Mutations in a minibinder directed at a LuxR-type helix-turn-helix protein

The site on this HTH luxR-type domain-containing protein from Sphingobacteriaceae posed a problem of mixed chemistry: its largely helical surface sets nonpolar side chains, which favor burial, beside charged ones, which need water or a polar partner. All structures and outcomes described here were computational predictions, untested by experiment.

Target sequence: MKDHEDQVLLIRLSEGDEKAFLMLYDRHWERLFIYAVHIVKDQDEAEDVIQEVFAKLWRIKESLLDVKNLSAYLITITKNQALRSILNSKRMNDGLHSFVDYIDAHYPSIEKEYEARELATLIDKHIDRLPEKMREIFVLSRENGLSNKEIAKSLNISEHTVKKQINNSLKRIRSNIRYILLIFIS

Starting binder, 66 residues: SKKELIEVFQKMASIIGGPGPDPYELLENPDDPEIMEKYVKMFAEILEMDEEEVRKAFKKMLERLK

A model of the two together, with the target as the first chain:
Amino acid sequence: MKDHEDQVLLIRLSEGDEKAFLMLYDRHWERLFIYAVHIVKDQDEAEDVIQEVFAKLWRIKESLLDVKNLSAYLITITKNQALRSILNSKRMNDGLHSFVDYIDAHYPSIEKEYEARELATLIDKHIDRLPEKMREIFVLSRENGLSNKEIAKSLNISEHTVKKQINNSLKRIRSNIRYILLIFIS
Amino acid sequence: SKKELIEVFQKMASIIGGPGPDPYELLENPDDPEIMEKYVKMFAEILEMDEEEVRKAFKKMLERLK
């Protein structure tokens, strides 16, 4: 599949075009389904995985414009959704050991270069999607290295507000960072 | 590539630790158990993950960087 066709459809999808969404689904679903079946070993679970993958694609459609290789991205999120399905069927800490052993045995490393670059971009986009004032405070803290006290003086707000906004930013980004770490385990 | 894996870790460490911790500290001292545990505990607390999960992820990342 040519990346240019996916890119055109991603632009339309980011604008809420349901026809573009269906076209992306039609282009990618079968390969993702076959891949998911190899992970979960169950066709009904693989169908659920694919439904969740495309539901997620619709939900985050505006953040996909900078994805350069949609096929690789979709494989990555399909893999992680399938692994979450396995984890959900194995409760408690029994699942952690089985999860790591299962991944090591069944999924040798694929080209990590694409995955790492896409992960770095994904982090940046989640930071960019923070509400403007929250993002300003977070960037001053994390990129410019200012203390909460220094940020408070710079923006003429209380240290309590600064601390609260940083914590809220971390809450919004937490699941993305957790996802990235789970990829390293896999 | 190793360069891109380092970038991902730097971004995660910066987000999690803020202005205090040096994000290169673990990468420059991969065999120091005190530094490993420092970062494992920091990430696990902020991300609400099991420390063993975080430790396994860091070890696999460091192996890929060697």

Every mutation was made in the binder, each time on the best design so far. Residues numbered above 66 belong to the target.

The first design changed serine 1 to asparagine, isoleucine 16 to arginine and lysine 60 to arginine, and it ranked lower than the start. Ser1 and Ile16 had only grazed the target, while Lys60 had lain against Ile185 and hydrogen-bonded to its backbone. The variant could not be placed reliably, leaving the cause unknown.

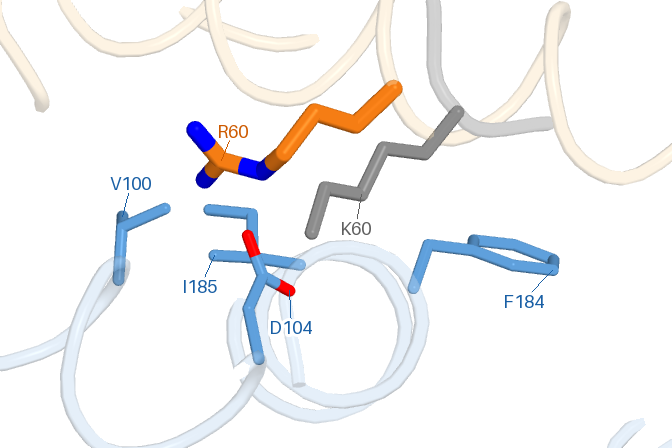
Lysine 60 to arginine, overlaid on the earlier pose near target Phe184 and Ile185, with the old side chain gray, the new one orange and target residues blue. Here and below, any dashes link polar atoms that lie close in one sampled model; only those that persist from model to model count as bonds in the text.

Mutating methionine 61 to phenylalanine left the ranking about the same, and methionine was retained. Either side chain rested on target Phe184. The binder shifted so that Met12 reached that ring while Leu5 left it, perhaps an even trade.

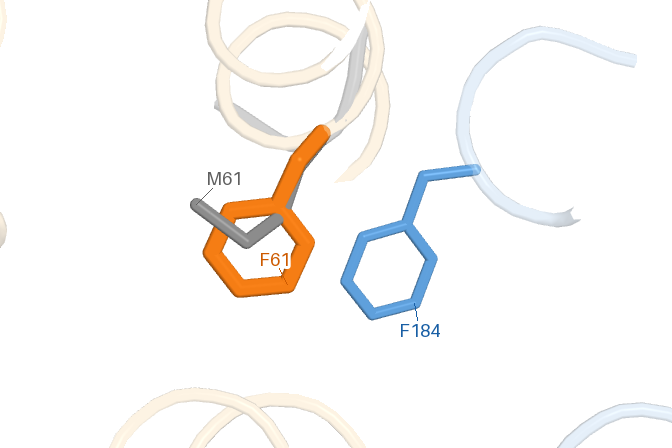
Methionine 61 to phenylalanine beside target Phe184, with the old binder overlaid on the new pose.

Lysine 11 to histidine with methionine 12 to tryptophan was expected to reduce affinity greatly. Lys11 had formed a salt bridge with target Asp124, and Met12 had nestled among Ile177, Ile180 and Leu181. No dependable pose emerged, but the lost charge or the bulky indole could have been responsible.

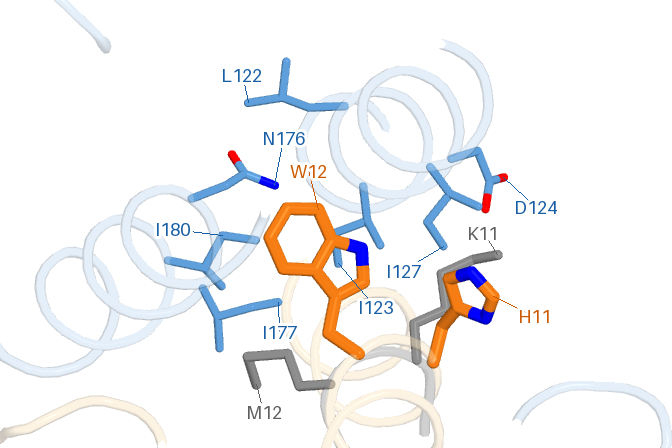
Lysine 11 to histidine and methionine 12 to tryptophan, overlaid on the earlier pose near target Ile123, Asp124, Ile177 and Ile180.

A design combining leucine 5 to valine, isoleucine 15 to glutamine and leucine 47 to glutamate ranked far lower. The original residues had covered target Phe184, Ile127 and Phe138, and Arg174 and Ile177, respectively. The new arrangement was uncertain, though shortening one nonpolar side chain and making the others polar plausibly cost hydrophobic burial.

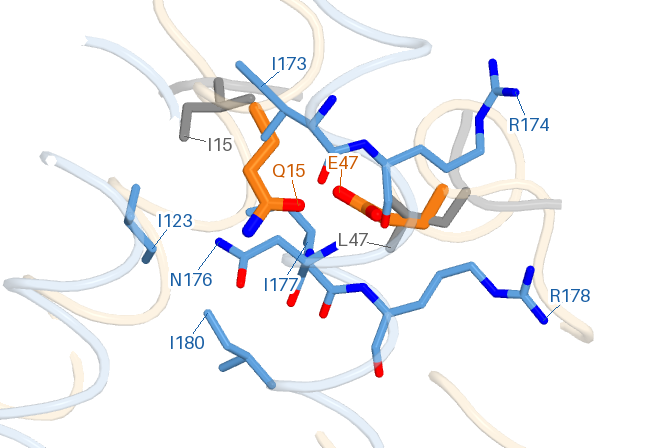
Isoleucine 15 to glutamine and leucine 47 to glutamate, overlaid on the earlier pose near target Ile123, Arg174 and Ile177.

Together, serine 1 to isoleucine, lysine 11 to proline and glutamate 48 to glutamine were expected to hurt. The mutations removed the charges that had paired with target Asp124 and Arg174 and put proline into the first helix. Without a trustworthy pose, these remained only possible explanations.

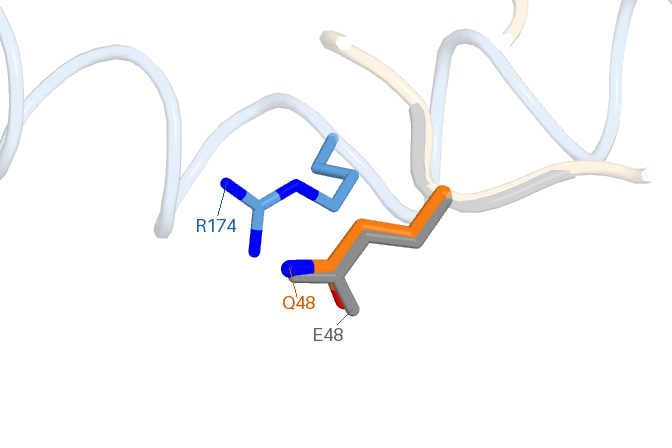
Glutamate 48 to glutamine, overlaid on the earlier pose beside target Arg174.

Valine 8 to leucine was expected to enhance affinity, and this became the best design so far. Valine had touched target Ala116, Leu119 and Ala120. In a shifted pose, leucine kept those partners and also reached Ile180 and Phe184, suggesting that its extra length filled a nonpolar hollow between the target's helices.

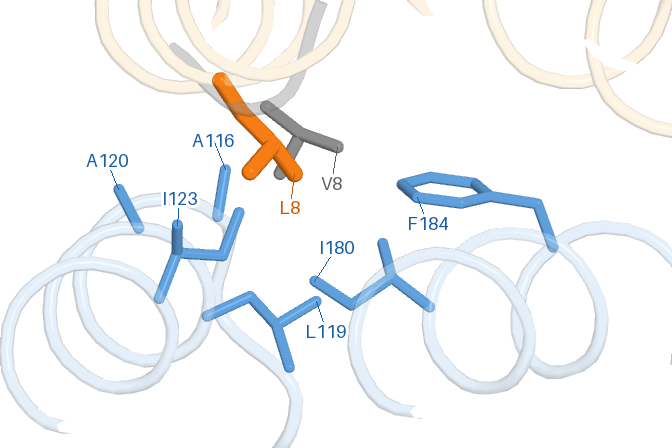
Valine 8 to leucine among target Ala116, Leu119, Ala120, Ile180 and Phe184.

With glutamate 4 to arginine, leucine 8 to phenylalanine and lysine 11 to arginine, the design ranked far below the Leu8 design. Glu4 had lain against target Arg117, though near the like-charged Glu115; Arg4 instead brought positive charge close to Arg117. Phe8 exchanged Ile180 for Ile123 as the binder moved. Repulsion or poor fit may have outweighed the salt bridge that Arg11 added to Glu143.

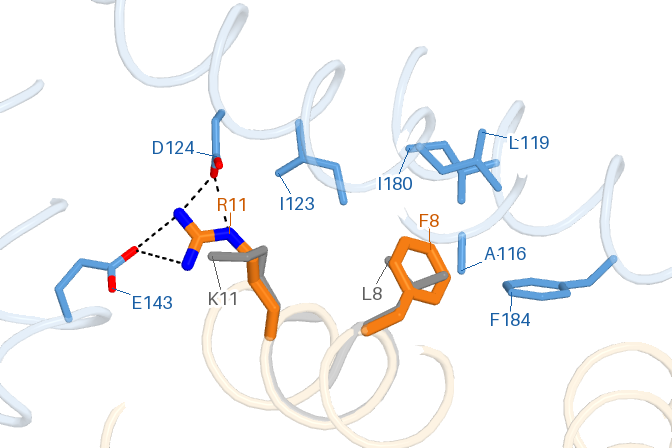
Leucine 8 to phenylalanine and lysine 11 to arginine near target Leu119, Asp124, Glu143 and Phe184, with the old binder overlaid on the new pose.

Leucine 8 to isoleucine, isoleucine 15 to valine and alanine 57 to glutamate were jointly expected to hurt considerably. Ile8 lost target Ala116, while Val15 kept its predecessor's partners. Ala57 had sat against Leu181 and Ile185, but glutamate met Leu182 instead. A carboxylate probably suited this nonpolar patch poorly, although its effect was not isolated.

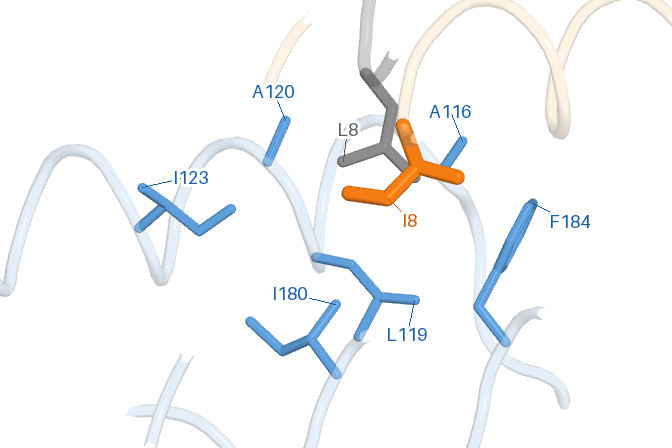
Leucine 8 to isoleucine among target Ala116, Leu119, Ala120, Ile180 and Phe184.

On its own, leucine 8 to glycine was expected to reduce affinity sharply. Only faint contact with target Leu119 and Ala120 remained, and new contacts from binder Lys11, Met12 and Ile15 did not compensate. Glycine presumably left the hollow empty and may also have loosened the helix.

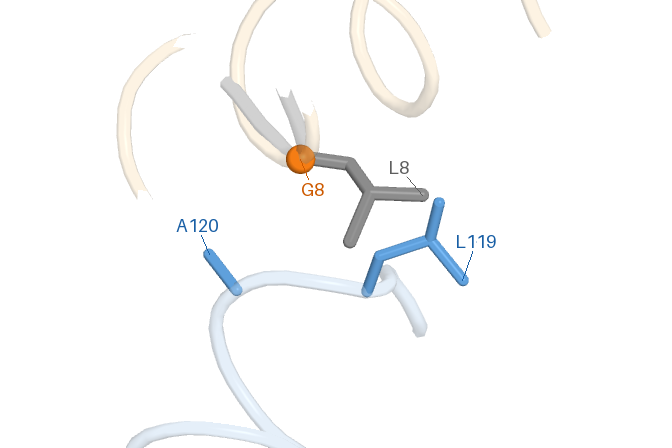
Leucine 8 to glycine near target Leu119 and Ala120, with the old binder overlaid on the new pose.

The design carrying leucine 8 to threonine, isoleucine 15 to threonine and arginine 64 to glutamine ranked lower. Thr8 retained only target Ala120, Thr15 traded Phe138 and a backbone hydrogen bond to Arg142 for Ile173, and Gln64 left Phe184 to hydrogen-bond with the backbone of Tyr114 and Ala116. The new polar bonds apparently did not repay the lost nonpolar contact.

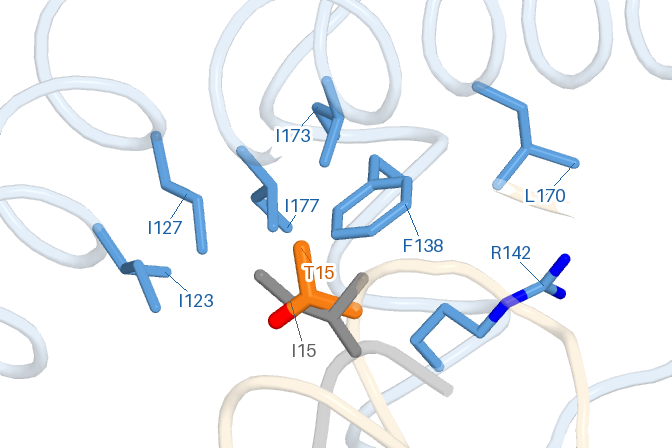
Isoleucine 15 to threonine among target Phe138, Arg142, Ile173 and Ile177.

Lysine 56 to arginine was expected to make little difference and was not carried forward. Both long, positive side chains leaned on target Ile185, consistent with their being interchangeable here.

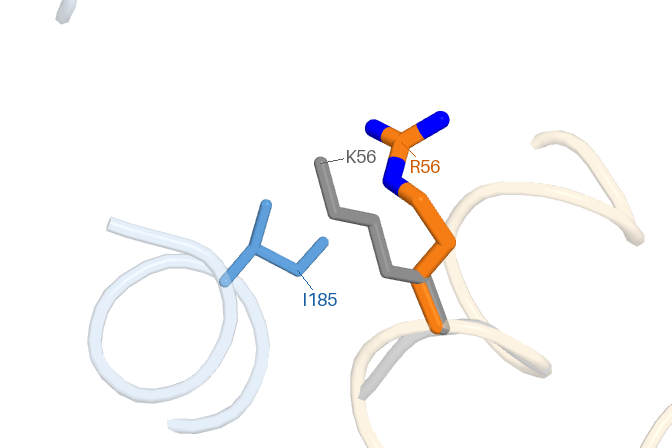
Lysine 56 to arginine beside target Ile185, with the old binder overlaid on the new pose.

Changing isoleucine 15 to methionine lowered the ranking. Methionine kept target Phe138 and the backbone hydrogen bond to Arg142, and it gained contact with Ile127 and Arg142, but it lost Ile177 as the pose shifted. The compact, branched isoleucine may have spanned Phe138 and Ile177 better than a flexible chain could.

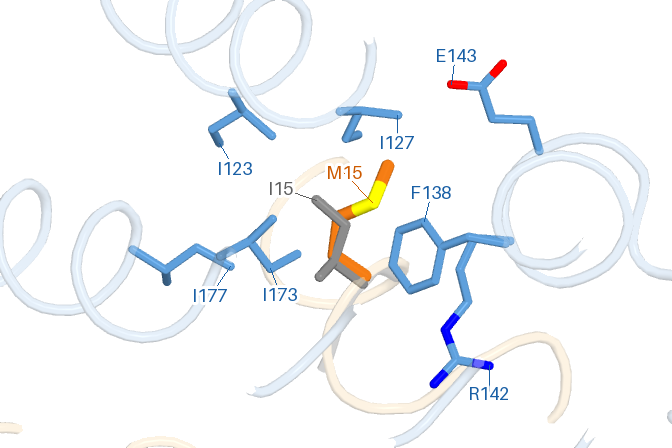
Isoleucine 15 to methionine among target Ile127, Phe138, Arg142 and Ile177, with the old binder overlaid on the new pose.

Glutamate 4 to aspartate, paired with isoleucine 16 to valine, was expected to help, and both entered the best design so far. The shorter acid no longer sat near target Glu115 and formed a salt bridge with Arg117, whereas Val16 only brushed Ile177, on which isoleucine had rested. Better charge placement was a plausible cause, but neither mutation was tested alone.

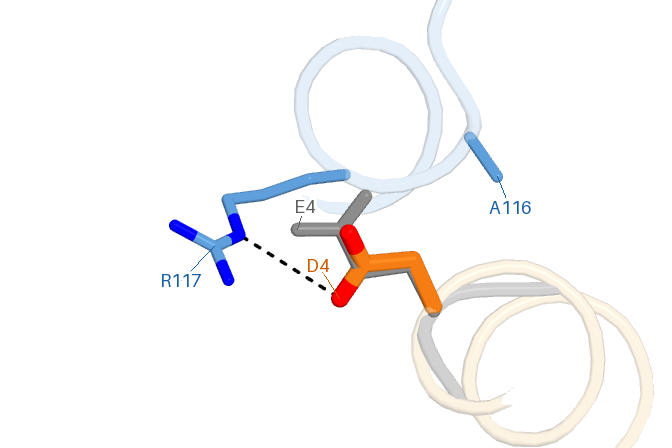
Glutamate 4 to aspartate near target Ala116 and Arg117, with the old binder overlaid on the new pose.

A much lower ranking followed leucine 8 to proline, alanine 57 to arginine and arginine 64 to asparagine. The old residues had all touched the nonpolar stretch from target Ile180 to Ile185. The variant's position was unresolved; proline could have distorted the first helix, and arginine could have crowded the space alanine had occupied.

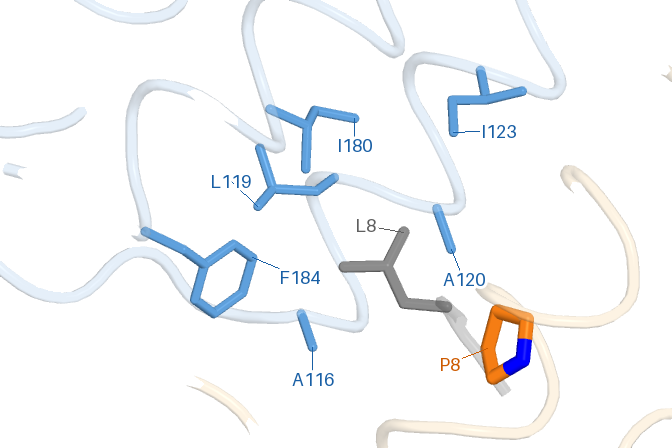
Leucine 8 to proline, overlaid on the earlier pose among target Ala116, Leu119, Ala120, Ile180 and Phe184.

Glutamine 10 to glycine, serine 14 to arginine and glutamate 53 to lysine together ranked higher, and all were carried forward. Position 10 had no stable target contact before or after. Arg14 kept the backbone hydrogen bond to Arg142 but lost serine's bond to that residue's backbone, and Lys53 touched Ile185 as glutamate had. Binder Ile46 gained a backbone hydrogen bond to Arg174, but the contacts did not clearly explain the improvement.

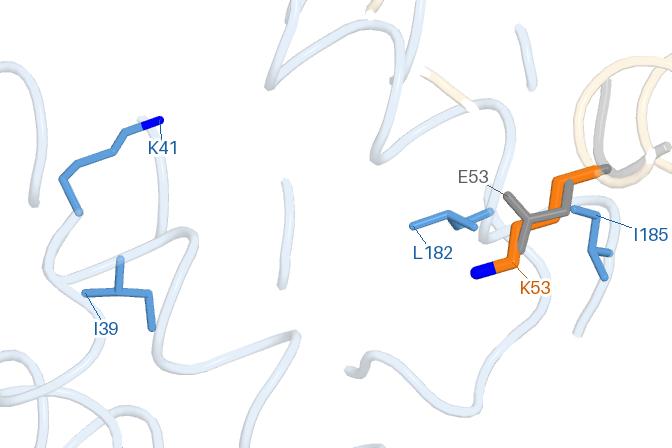
Glutamate 53 to lysine near target Ile39, Lys41, Leu182 and Ile185.

Lysine 60 to tyrosine was expected to reduce affinity. Tyrosine lay against target Phe184 as lysine had, but binder Arg64 lost its contact with that ring. The aromatic side chain may have displaced a neighbor without adding a partner.

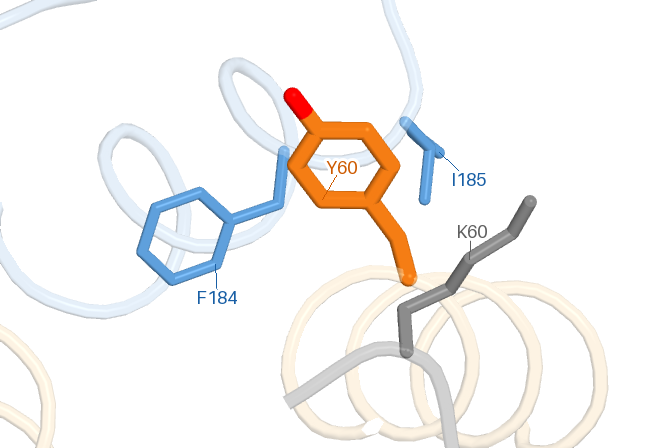
Lysine 60 to tyrosine beside target Phe184 and Ile185.

Isoleucine 15 to tryptophan, glycine 18 to tryptophan and leucine 47 to glutamine gave a design that ranked far lower. Ile15 and Leu47 had both contacted target Ile177, while Gly18, in a loop, had skimmed Arg142. No credible pose was obtained, so crowding by the indoles and loss of leucine's nonpolar surface remained conjectures.

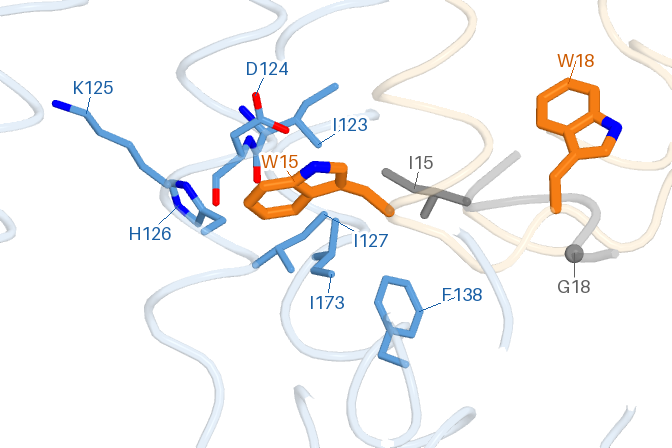
Isoleucine 15 to tryptophan and glycine 18 to tryptophan, overlaid on the earlier pose near target Ile123, Ile127 and Phe138.

The best design overall carried Asp4, Leu8, Gly10, Arg14, Val16 and Lys53. It ranked far higher than the start, and its interface was predicted with confidence.

Final sequence: SKKDLIELFGKMARIVGGPGPDPYELLENPDDPEIMEKYVKMFAEILEMDEEKVRKAFKKMLERLK

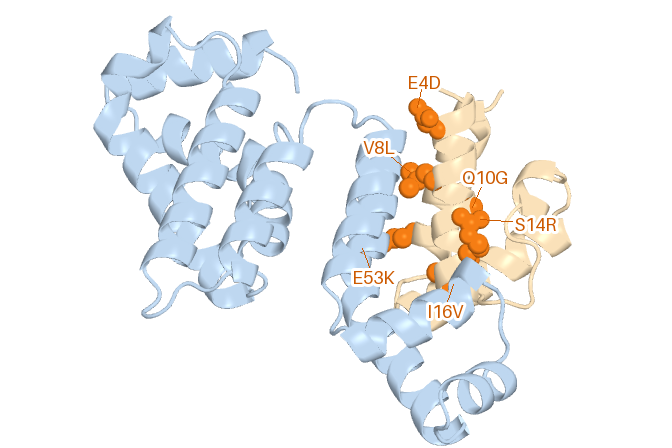
The final complex, with the target pale blue, the binder pale orange and the side chains that differ from the start as orange spheres.

The predictions favored a core of medium-sized nonpolar binder side chains. The clearest preferences were leucine at position 8, reaching from target Ala116 and Leu119 to Ile180 and Phe184, and isoleucine at 15, between Phe138 and Ile177. Leu5, Met12, Leu47, Met49 and the small Ala57 completed the cover of the target's Ile177 to Ile185 stretch, although none was varied alone. Around this core, the favored design placed an acid at position 4 beside Arg117, Lys11 against Asp124 and Glu48 against Arg174, with backbone hydrogen bonds to Arg142, Arg174 and Arg178. Position 56 accepted lysine or arginine, and 61 accepted methionine or phenylalanine.

The predictions argued against glycine at 8, methionine at 15 and tyrosine at 60. Less certainly, because the mutations came in groups, they also disfavored polar or bulky aromatic residues in the core, proline in the first helix, and a positive charge facing target Arg117.